# Side-chain substitutions in a minibinder against a bacterial nitrogenase-associated protein

The target was a nitrogenase-associated protein from bacteria. Its binding site was made up mostly of loops and short helical segments, and the binder was a helical miniprotein of 78 residues.

Target sequence: MARVIFYEKPGCINNTKQKALLRAAGHELAERSILTHPWTAEELVAFFGALPVREWFNRAAPRVKSGQVVPEQMEPDSAIAAMLEEPLLIRRPLMQSGQRRMVGFDQDAVHAWIGLWPEGSPRDREDLQHCPRTTEGESCPEP

Starting binder sequence: MSEKSKKILQIIADMEMEFYRESPKLTEDGIKELQNKFLNLLLKYKDDPEARKVILDQIKDAFGEDGVKEILEELKKQ

The two are predicted to dock like this:
């Protein structure tokens, strides 16, 4: 049971479902808007840590979809500057509990981090397990 | 992706960021105001199926399926 600062896009359906999972697991949430939070470069770097720059980005962001922002080609300093200017580019959610931080919401990773279900639960592979919808629709053919 | 689709996405990006910078609280009224901006964009491109598809995809990302349904119902009143 953790106290989690949850940086979200308010009104986002996926962020709403993710918060529901965390609350059901007994965690307390402090909700903050990723879009209006007064980010500093240091805060963002602390979240992203050792992740490759291409993994820092919200792939649904209009400027990423249009090709105006190409995560695979950006240097770290340029990526941070772009995100400070346009927080829609930041991968969501950003989560912090004490000194620990996580970028994005993968149920297995969150369970390993702070717990989502009882140990040995069949839920490990059920709802919202890492199954991102592609541009092609509902199927989830993971490797 | 077509140049038209890229231009529409750039317009949406500018619209959303300008809105969030000028309307810092995301209240119920704020959400409706942003939805109205998307509605007006749909009306502007009502005769352009490609543009409407791009706009609707962005509405879905922002507000989910329920948001798309709500905005489409409001569009019918226009």
């Amino acid at each position: 049971m953790a106290r989690v600062i949850f940086y979200e896009k308010p009104g986002c359906i996926n962020n709403t479902k993710q918060k529901a999972l965390l609350r059901a697991a007994g965690h307390e949430l402090a909700e903050r808007s990723i879009l209006t939070h007064p980010w500093t470069a240091e805060e963002l770097v602390a979240f992203f840590g050792a992740l490759p720059v291409r993994e820092w980005f919200n792939r649904a962001a209009p400027r990423v979809k249009s090709g105006q922002v190409v995560p695979e080609q950006m240097e770290p300093d340029s990526a941070i500057a772009a995100m400070l200017e346009e927080p829609l580019l930041i991968r969501r959610p950003l989560m912090q509990s004490g000194q620990r931080r996580m970028v994005g919401f993968d149920q297995d990773a969150v369970h390993a981090w702070i717990g989502l279900w009882p140990e040995g639960s069949p839920r490990d592979r059920e709802d919202l397990q890492h199954c991102p919808r592609t541009t092609e629709g509902e199927s989830c053919p993971e490797p | 992706m077509s140049e038209k689709s890229k231009k529409i996405l750039q317009i949406i990006a500018d619209m959303e960021m300008e809105f969030y910078r000028e309307s810092p609280k995301l209240t119920e009224d704020g959400i409706k105001e942003l939805q109205n901006k998307f509605l007006n964009l749909l009306l502007k491109y009502k005769d352009d199926p490609e543009a409407r598809k791009v706009i609707l995809d962005q509405i879905k990302d922002a507000f989910g399926e329920d948001g798309v349904k709500e905005i489409l119902e409001e569009l019918k009143k226009q």

In the starting model, binder helix 1 ran across target P62, R63, K65, S66 and Q68 and continued toward P87, L88 and L35. Binder D14 and E16 formed salt bridges with target R63 and K9, respectively. Binder helix 3 rested against target A60 and P62, beside the target stretch from K9 to I13.

All structures here were modeled, so every effect on binding is a prediction and none was measured. Each mutant was made from, and compared with, the best design up to that point, called the current lead.

## Mutant 1: A to Q at position 62

Changing A to Q at position 62, in helix 3, gave a mutant predicted to bind far more tightly. The alanine had only grazed target K9, G11 and C12. Glutamine lay against target K9 and hydrogen-bonded to it and to the P10 backbone, while its own backbone bonded to that of target I13. Binder E16 lost its packing against target L88, but the longer, polar residue probably more than repaid that by fastening helix 3 to the target loop. This mutant became the current lead.

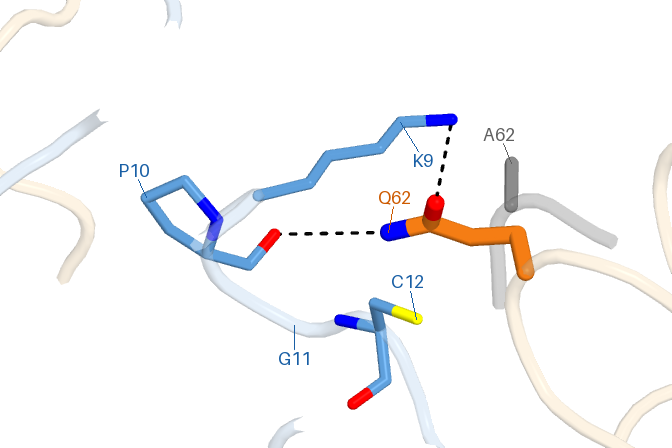
A to Q at position 62, with the old side chain in gray, the new one in orange, and target K9, P10, G11 and C12 in blue. In every panel, a dashed line is a polar contact in that particular model; the text goes by what most predictions agree on, which may be fewer bonds.

## Mutant 2: F to I at position 63

The substitution of F to I at position 63 was inferior by the score and was dropped. This helix 3 phenylalanine had only brushed target G11 and I13, and isoleucine made no lasting contact. Elsewhere, binder Q10 lost its hydrogen bond to target Q68, and binder Y20 lost its packing and hydrogen bond with target P10. The ring may therefore have helped to position other interface residues.

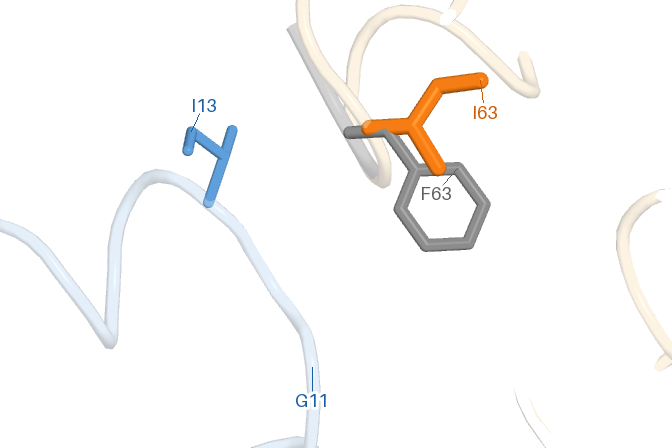
F to I at position 63, beside target G11 and I13.

## Mutant 3: K to L at position 60

With K to L at position 60, the binder was predicted to bind more tightly. Both residues made only glancing contact with target I13, so the benefit appeared indirect. Nearby in helix 3, Q58 gained a hydrogen bond to the target A60 backbone and packing against target P62, while binder D61 settled against A60. Leucine suits helices well and may have improved the seating of this one. It was carried forward alongside Q62.

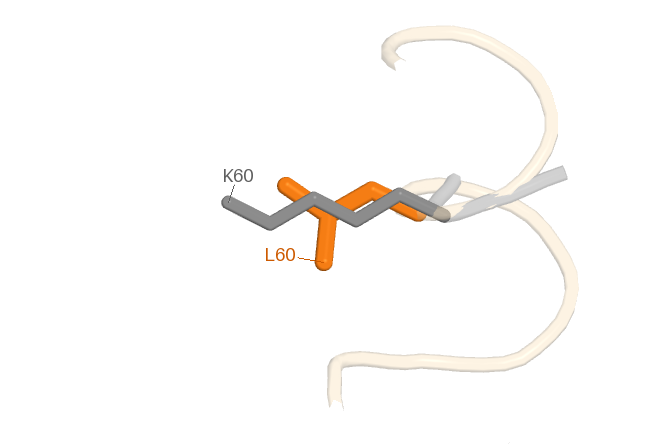
K to L at position 60, with no target residue near enough to be drawn.

## Mutant 4: Q to K at position 58

Exchanging Q to K at position 58 left the design far inferior by the score. Glutamine had bonded to the target A60 backbone and leaned on P62, whereas the lysine mutant could not be placed reliably on the target. Its contacts were thus unknown, though loss of the amide's fit was a plausible cause. The current lead kept Q58.

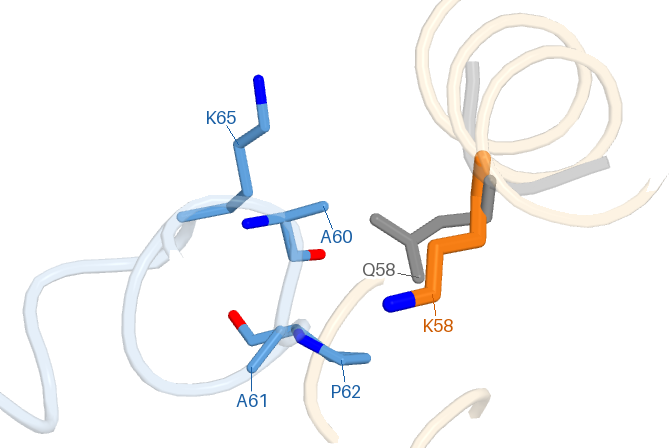
Q to K at position 58, with the mutant laid onto the earlier design's pose near target A60, A61, P62 and K65.

## Mutant 5: E to N at position 16

The mutant with E to N at position 16, in helix 1, was predicted to bind far more weakly and was set aside. Glutamate had formed a salt bridge with target K9, which the shorter, neutral asparagine cannot do. The model gave no trustworthy binding arrangement, suggesting that this charge pair helped to locate the binder.

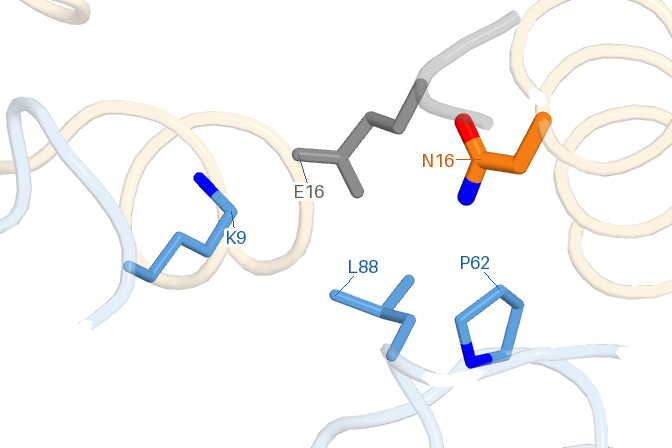
E to N at position 16, with target K9, P62 and L88.

## Mutant 6: F to Y at position 63

Changing F to Y at position 63 proved far inferior by the score, so phenylalanine stayed. Tyrosine skimmed target G11 and I13 just as phenylalanine had, and target K65 even gained a hydrogen bond from binder Q58 and a salt bridge from binder D61. These contacts did not explain why an added hydroxyl cost so much.

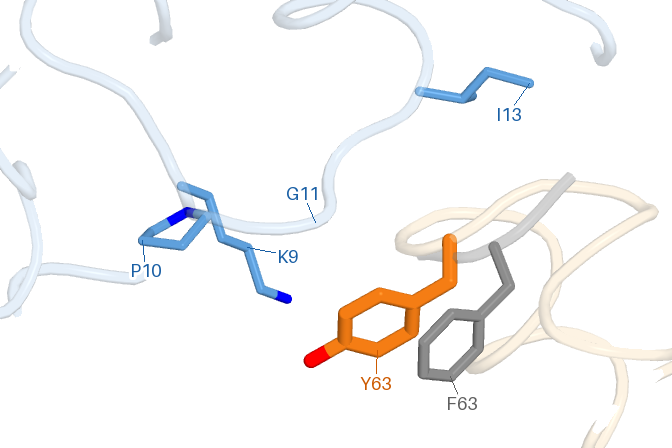
F to Y at position 63, near target K9, P10, G11 and I13.

## Mutant 7: Q to A at position 62

Reverting Q to A at position 62 produced a binder predicted to bind far more weakly. The hydrogen bonds to target K9, P10 and I13 gave way to faint contact with K9, G11 and C12. Binder D61 picked up salt bridges to target K9 and R92, but these evidently could not replace the glutamine's hold on the loop. Q62 was retained.

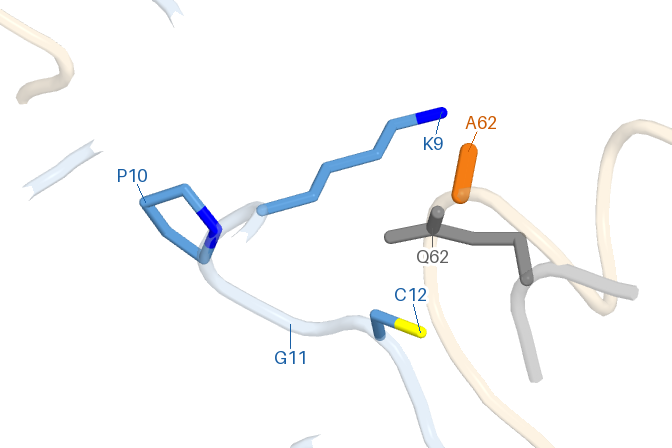
Q to A at position 62, facing target K9, P10, G11 and C12.

## Mutant 8: F to L at position 63

By the score, F to L at position 63 was far inferior, and it was discarded. Phenylalanine had lain lightly against target G11 and I13, while the leucine mutant yielded no dependable complex. Since isoleucine and tyrosine had also lost ground, neither hydrophobicity nor an aromatic ring seemed sufficient. The position probably depended on the particular shape of phenylalanine, perhaps for packing within the binder.

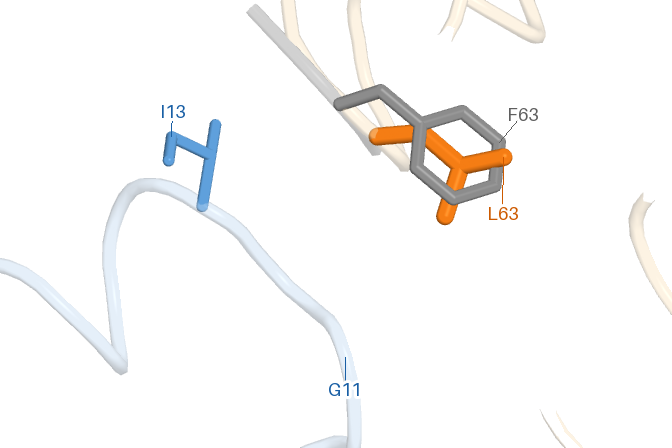
F to L at position 63, with target G11 and I13.

## Mutant 9: Q to W at position 62

After the substitution of Q to W at position 62, the design was predicted to bind far more weakly, and the current lead stood. The mutant's placement on the target was uncertain. A bulky indole presumably could not reproduce the hydrogen bonds that the slender glutamine made with target K9 and the P10 backbone.

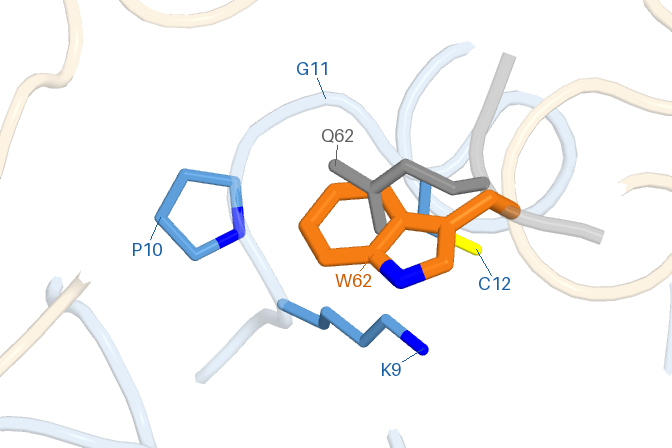
Q to W at position 62, alongside target K9, P10, G11 and C12.

## Mutant 10: Q to V at position 58

The mutant carrying Q to V at position 58 was far inferior by the score and was not kept. Where glutamine had engaged target A60 and P62, valine held no stable contact, and binder D61 also came away from A60. Valine is short and less comfortable in a helix. Taken with the lysine result, this suggested a need for both the reach and the neutral amide of glutamine.

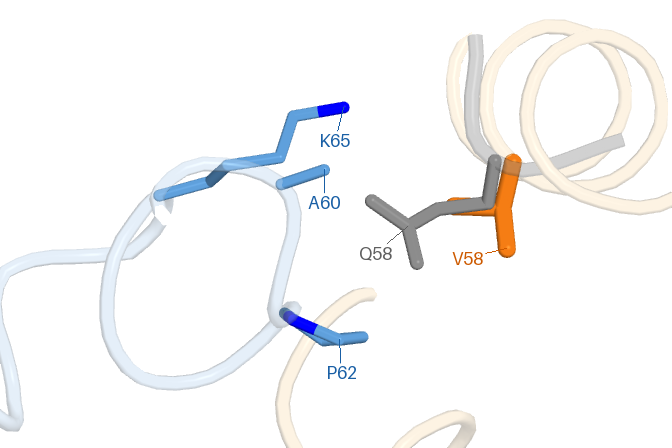
Q to V at position 58, near target A60, P62 and K65.

## Mutant 11: Q to H at position 10

With Q to H at position 10, in helix 1, the mutant was predicted to bind more tightly. Glutamine had offered a hydrogen bond to target Q68. Histidine nestled against target R63, S66 and Q68 and hydrogen-bonded to S66, so its flat, polar ring probably covered this patch more fully. The gain came despite binder D14 now lying near target E86, a like charge. H10 joined L60 and Q62 in the current lead.

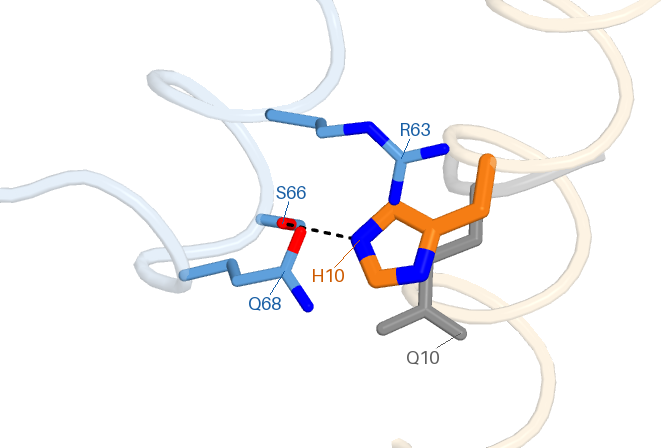
Q to H at position 10, with target R63, S66 and Q68.

## Mutant 12: H to N at position 10

Going from H to N at position 10 was inferior by the score, and histidine remained. Asparagine hydrogen-bonded to target S66 and Q68 but lacked the ring's packing. Binder I12 gained contact with target P62, and binder D14 no longer sat close to target E86, yet binder Q58 and D61 lost their contacts with target A60. As with glutamine, hydrogen bonding alone seemed to be worth less here than bonding combined with packing.

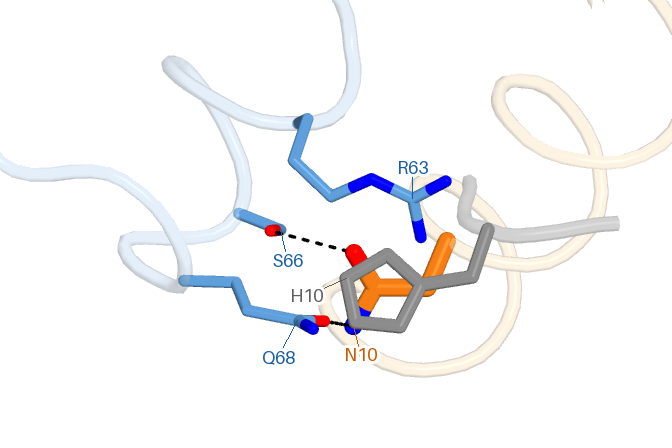
H to N at position 10, beside target R63, S66 and Q68.

## Mutant 13: L to Y at position 9

Substituting L to Y at position 9, in helix 1, left predicted binding about the same. Tyrosine covered target P62, K65 and S66 as leucine had, suggesting that either large side chain could fill the space. A new salt bridge from binder D57 to target K65, and relief of the close approach between binder D14 and target E86, brought no net advantage. Leucine was kept.

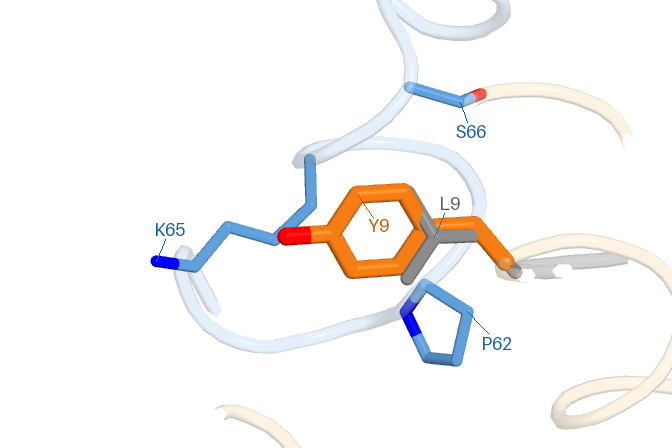
L to Y at position 9, against target P62, K65 and S66.

## Mutant 14: L to A at position 9

The change of L to A at position 9 gave a mutant predicted to bind far more weakly, and it went no further. Alanine still met target P62 but no longer reached K65 or S66. Binder K6 and H10 also lost their hold on target S66, although binder M1 gained contact there. The bulk of leucine or tyrosine apparently supported this whole end of the interface.

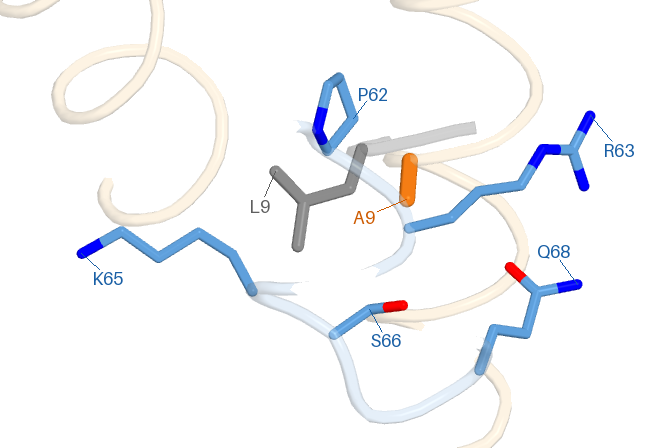
L to A at position 9, with target P62, R63, K65, S66 and Q68.

## Mutant 15: L to R at position 60

By the score, L to R at position 60 was comparable to the current lead, which kept its leucine. Both residues merely grazed target I13, and no other contacts shifted. Hydrophobicity was therefore unlikely to account for leucine's earlier advantage over lysine. Leucine and arginine both favor helices somewhat more than lysine does, but that explanation remained tentative.

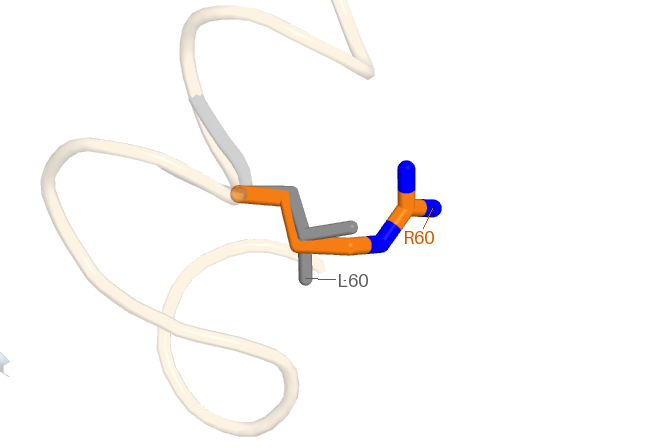
L to R at position 60, with no target residue close enough to appear.

## Mutant 16: L to F at position 26

The mutant with L to F at position 26, in a binder loop, was predicted to bind about as tightly as the current lead and was not adopted. Leucine rested on target P10, and phenylalanine extended that contact to G11. Covering a little more of this target loop seemed to add nothing useful.

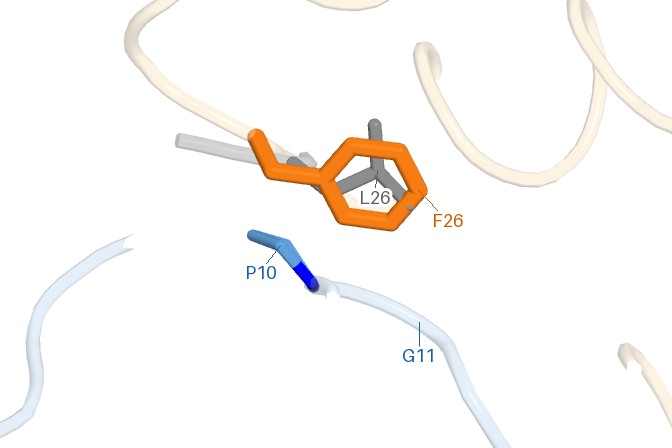
L to F at position 26, next to target P10 and G11.

## Mutant 17: A to E at position 13

Changing A to E at position 13, in helix 1, made little difference to the score, so alanine stayed. Alanine had touched target P62. Glutamate also reached R63 and E86, forming a salt bridge with the former while approaching the like charge of the latter. Binder M1 gained packing against target K65 and S66, as did binder M17 against target L35, but binder H10 lost its contacts with target R63 and S66. The gains and losses plausibly canceled.

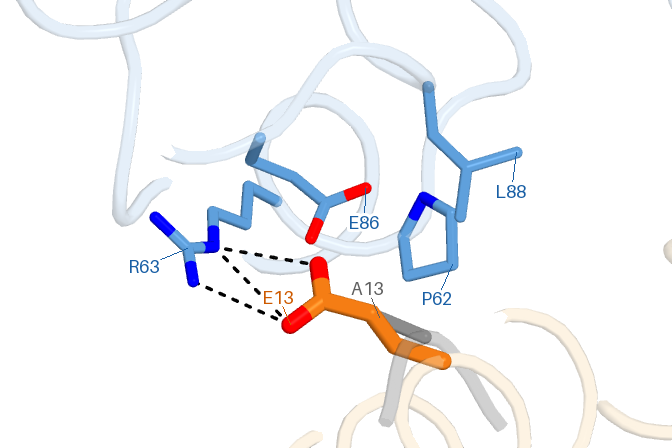
A to E at position 13, among target P62, R63, E86 and L88.

## Mutant 18: P to G at position 24

With P to G at position 24, predicted binding was essentially unchanged, and the current lead was retained. This loop proline had only skirted target S33 and T36, and glycine made no persistent contact. The position appeared to contribute little to the interface.

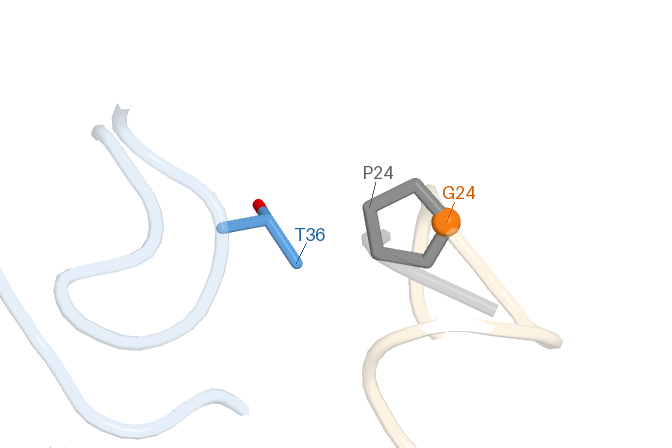
P to G at position 24, near target T36.

## The best design and what the predictions favor

The best design combined A to Q at position 62, K to L at position 60 and Q to H at position 10. It was predicted to bind far more tightly than the start, with a confidently modeled interface.

Final binder sequence: MSEKSKKILHIIADMEMEFYRESPKLTEDGIKELQNKFLNLLLKYKDDPEARKVILDQILDQFGEDGVKEILEELKKQ

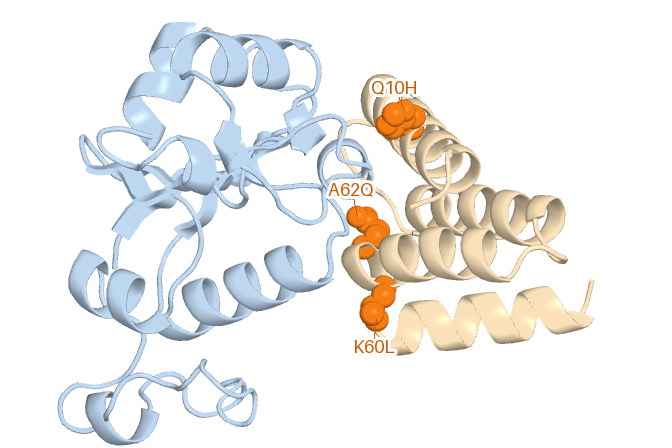
The final complex, with the target in pale blue, the binder in pale orange, and the side chains that differ from the start as orange spheres.

On binder helix 3, the predictions favored neutral amides able to reach the target backbone: Q62 at target K9, P10 and I13, and Q58 at target A60 and P62. They also favored phenylalanine at position 63, and leucine or arginine over lysine at position 60, although these residues hardly met the target.

On helix 1, they favored an acidic E16 opposite target K9, a large side chain such as leucine or tyrosine at position 9 over target P62, K65 and S66, and a histidine at position 10 that both packed and hydrogen-bonded around target S66. Binder D14, M17 and Y20 also contacted the target, at R63, at P87 and L88, and at K9, P10 and L35, respectively, but were never varied. The substitutions tried at binder positions 13, 24 and 26 were roughly neutral.

The predictions argued against replacing either of the glutamines at positions 58 and 62, exchanging E16 for a short neutral residue, shrinking position 9 to alanine, giving up the ring at position 10, or swapping F63 even for a close chemical relative.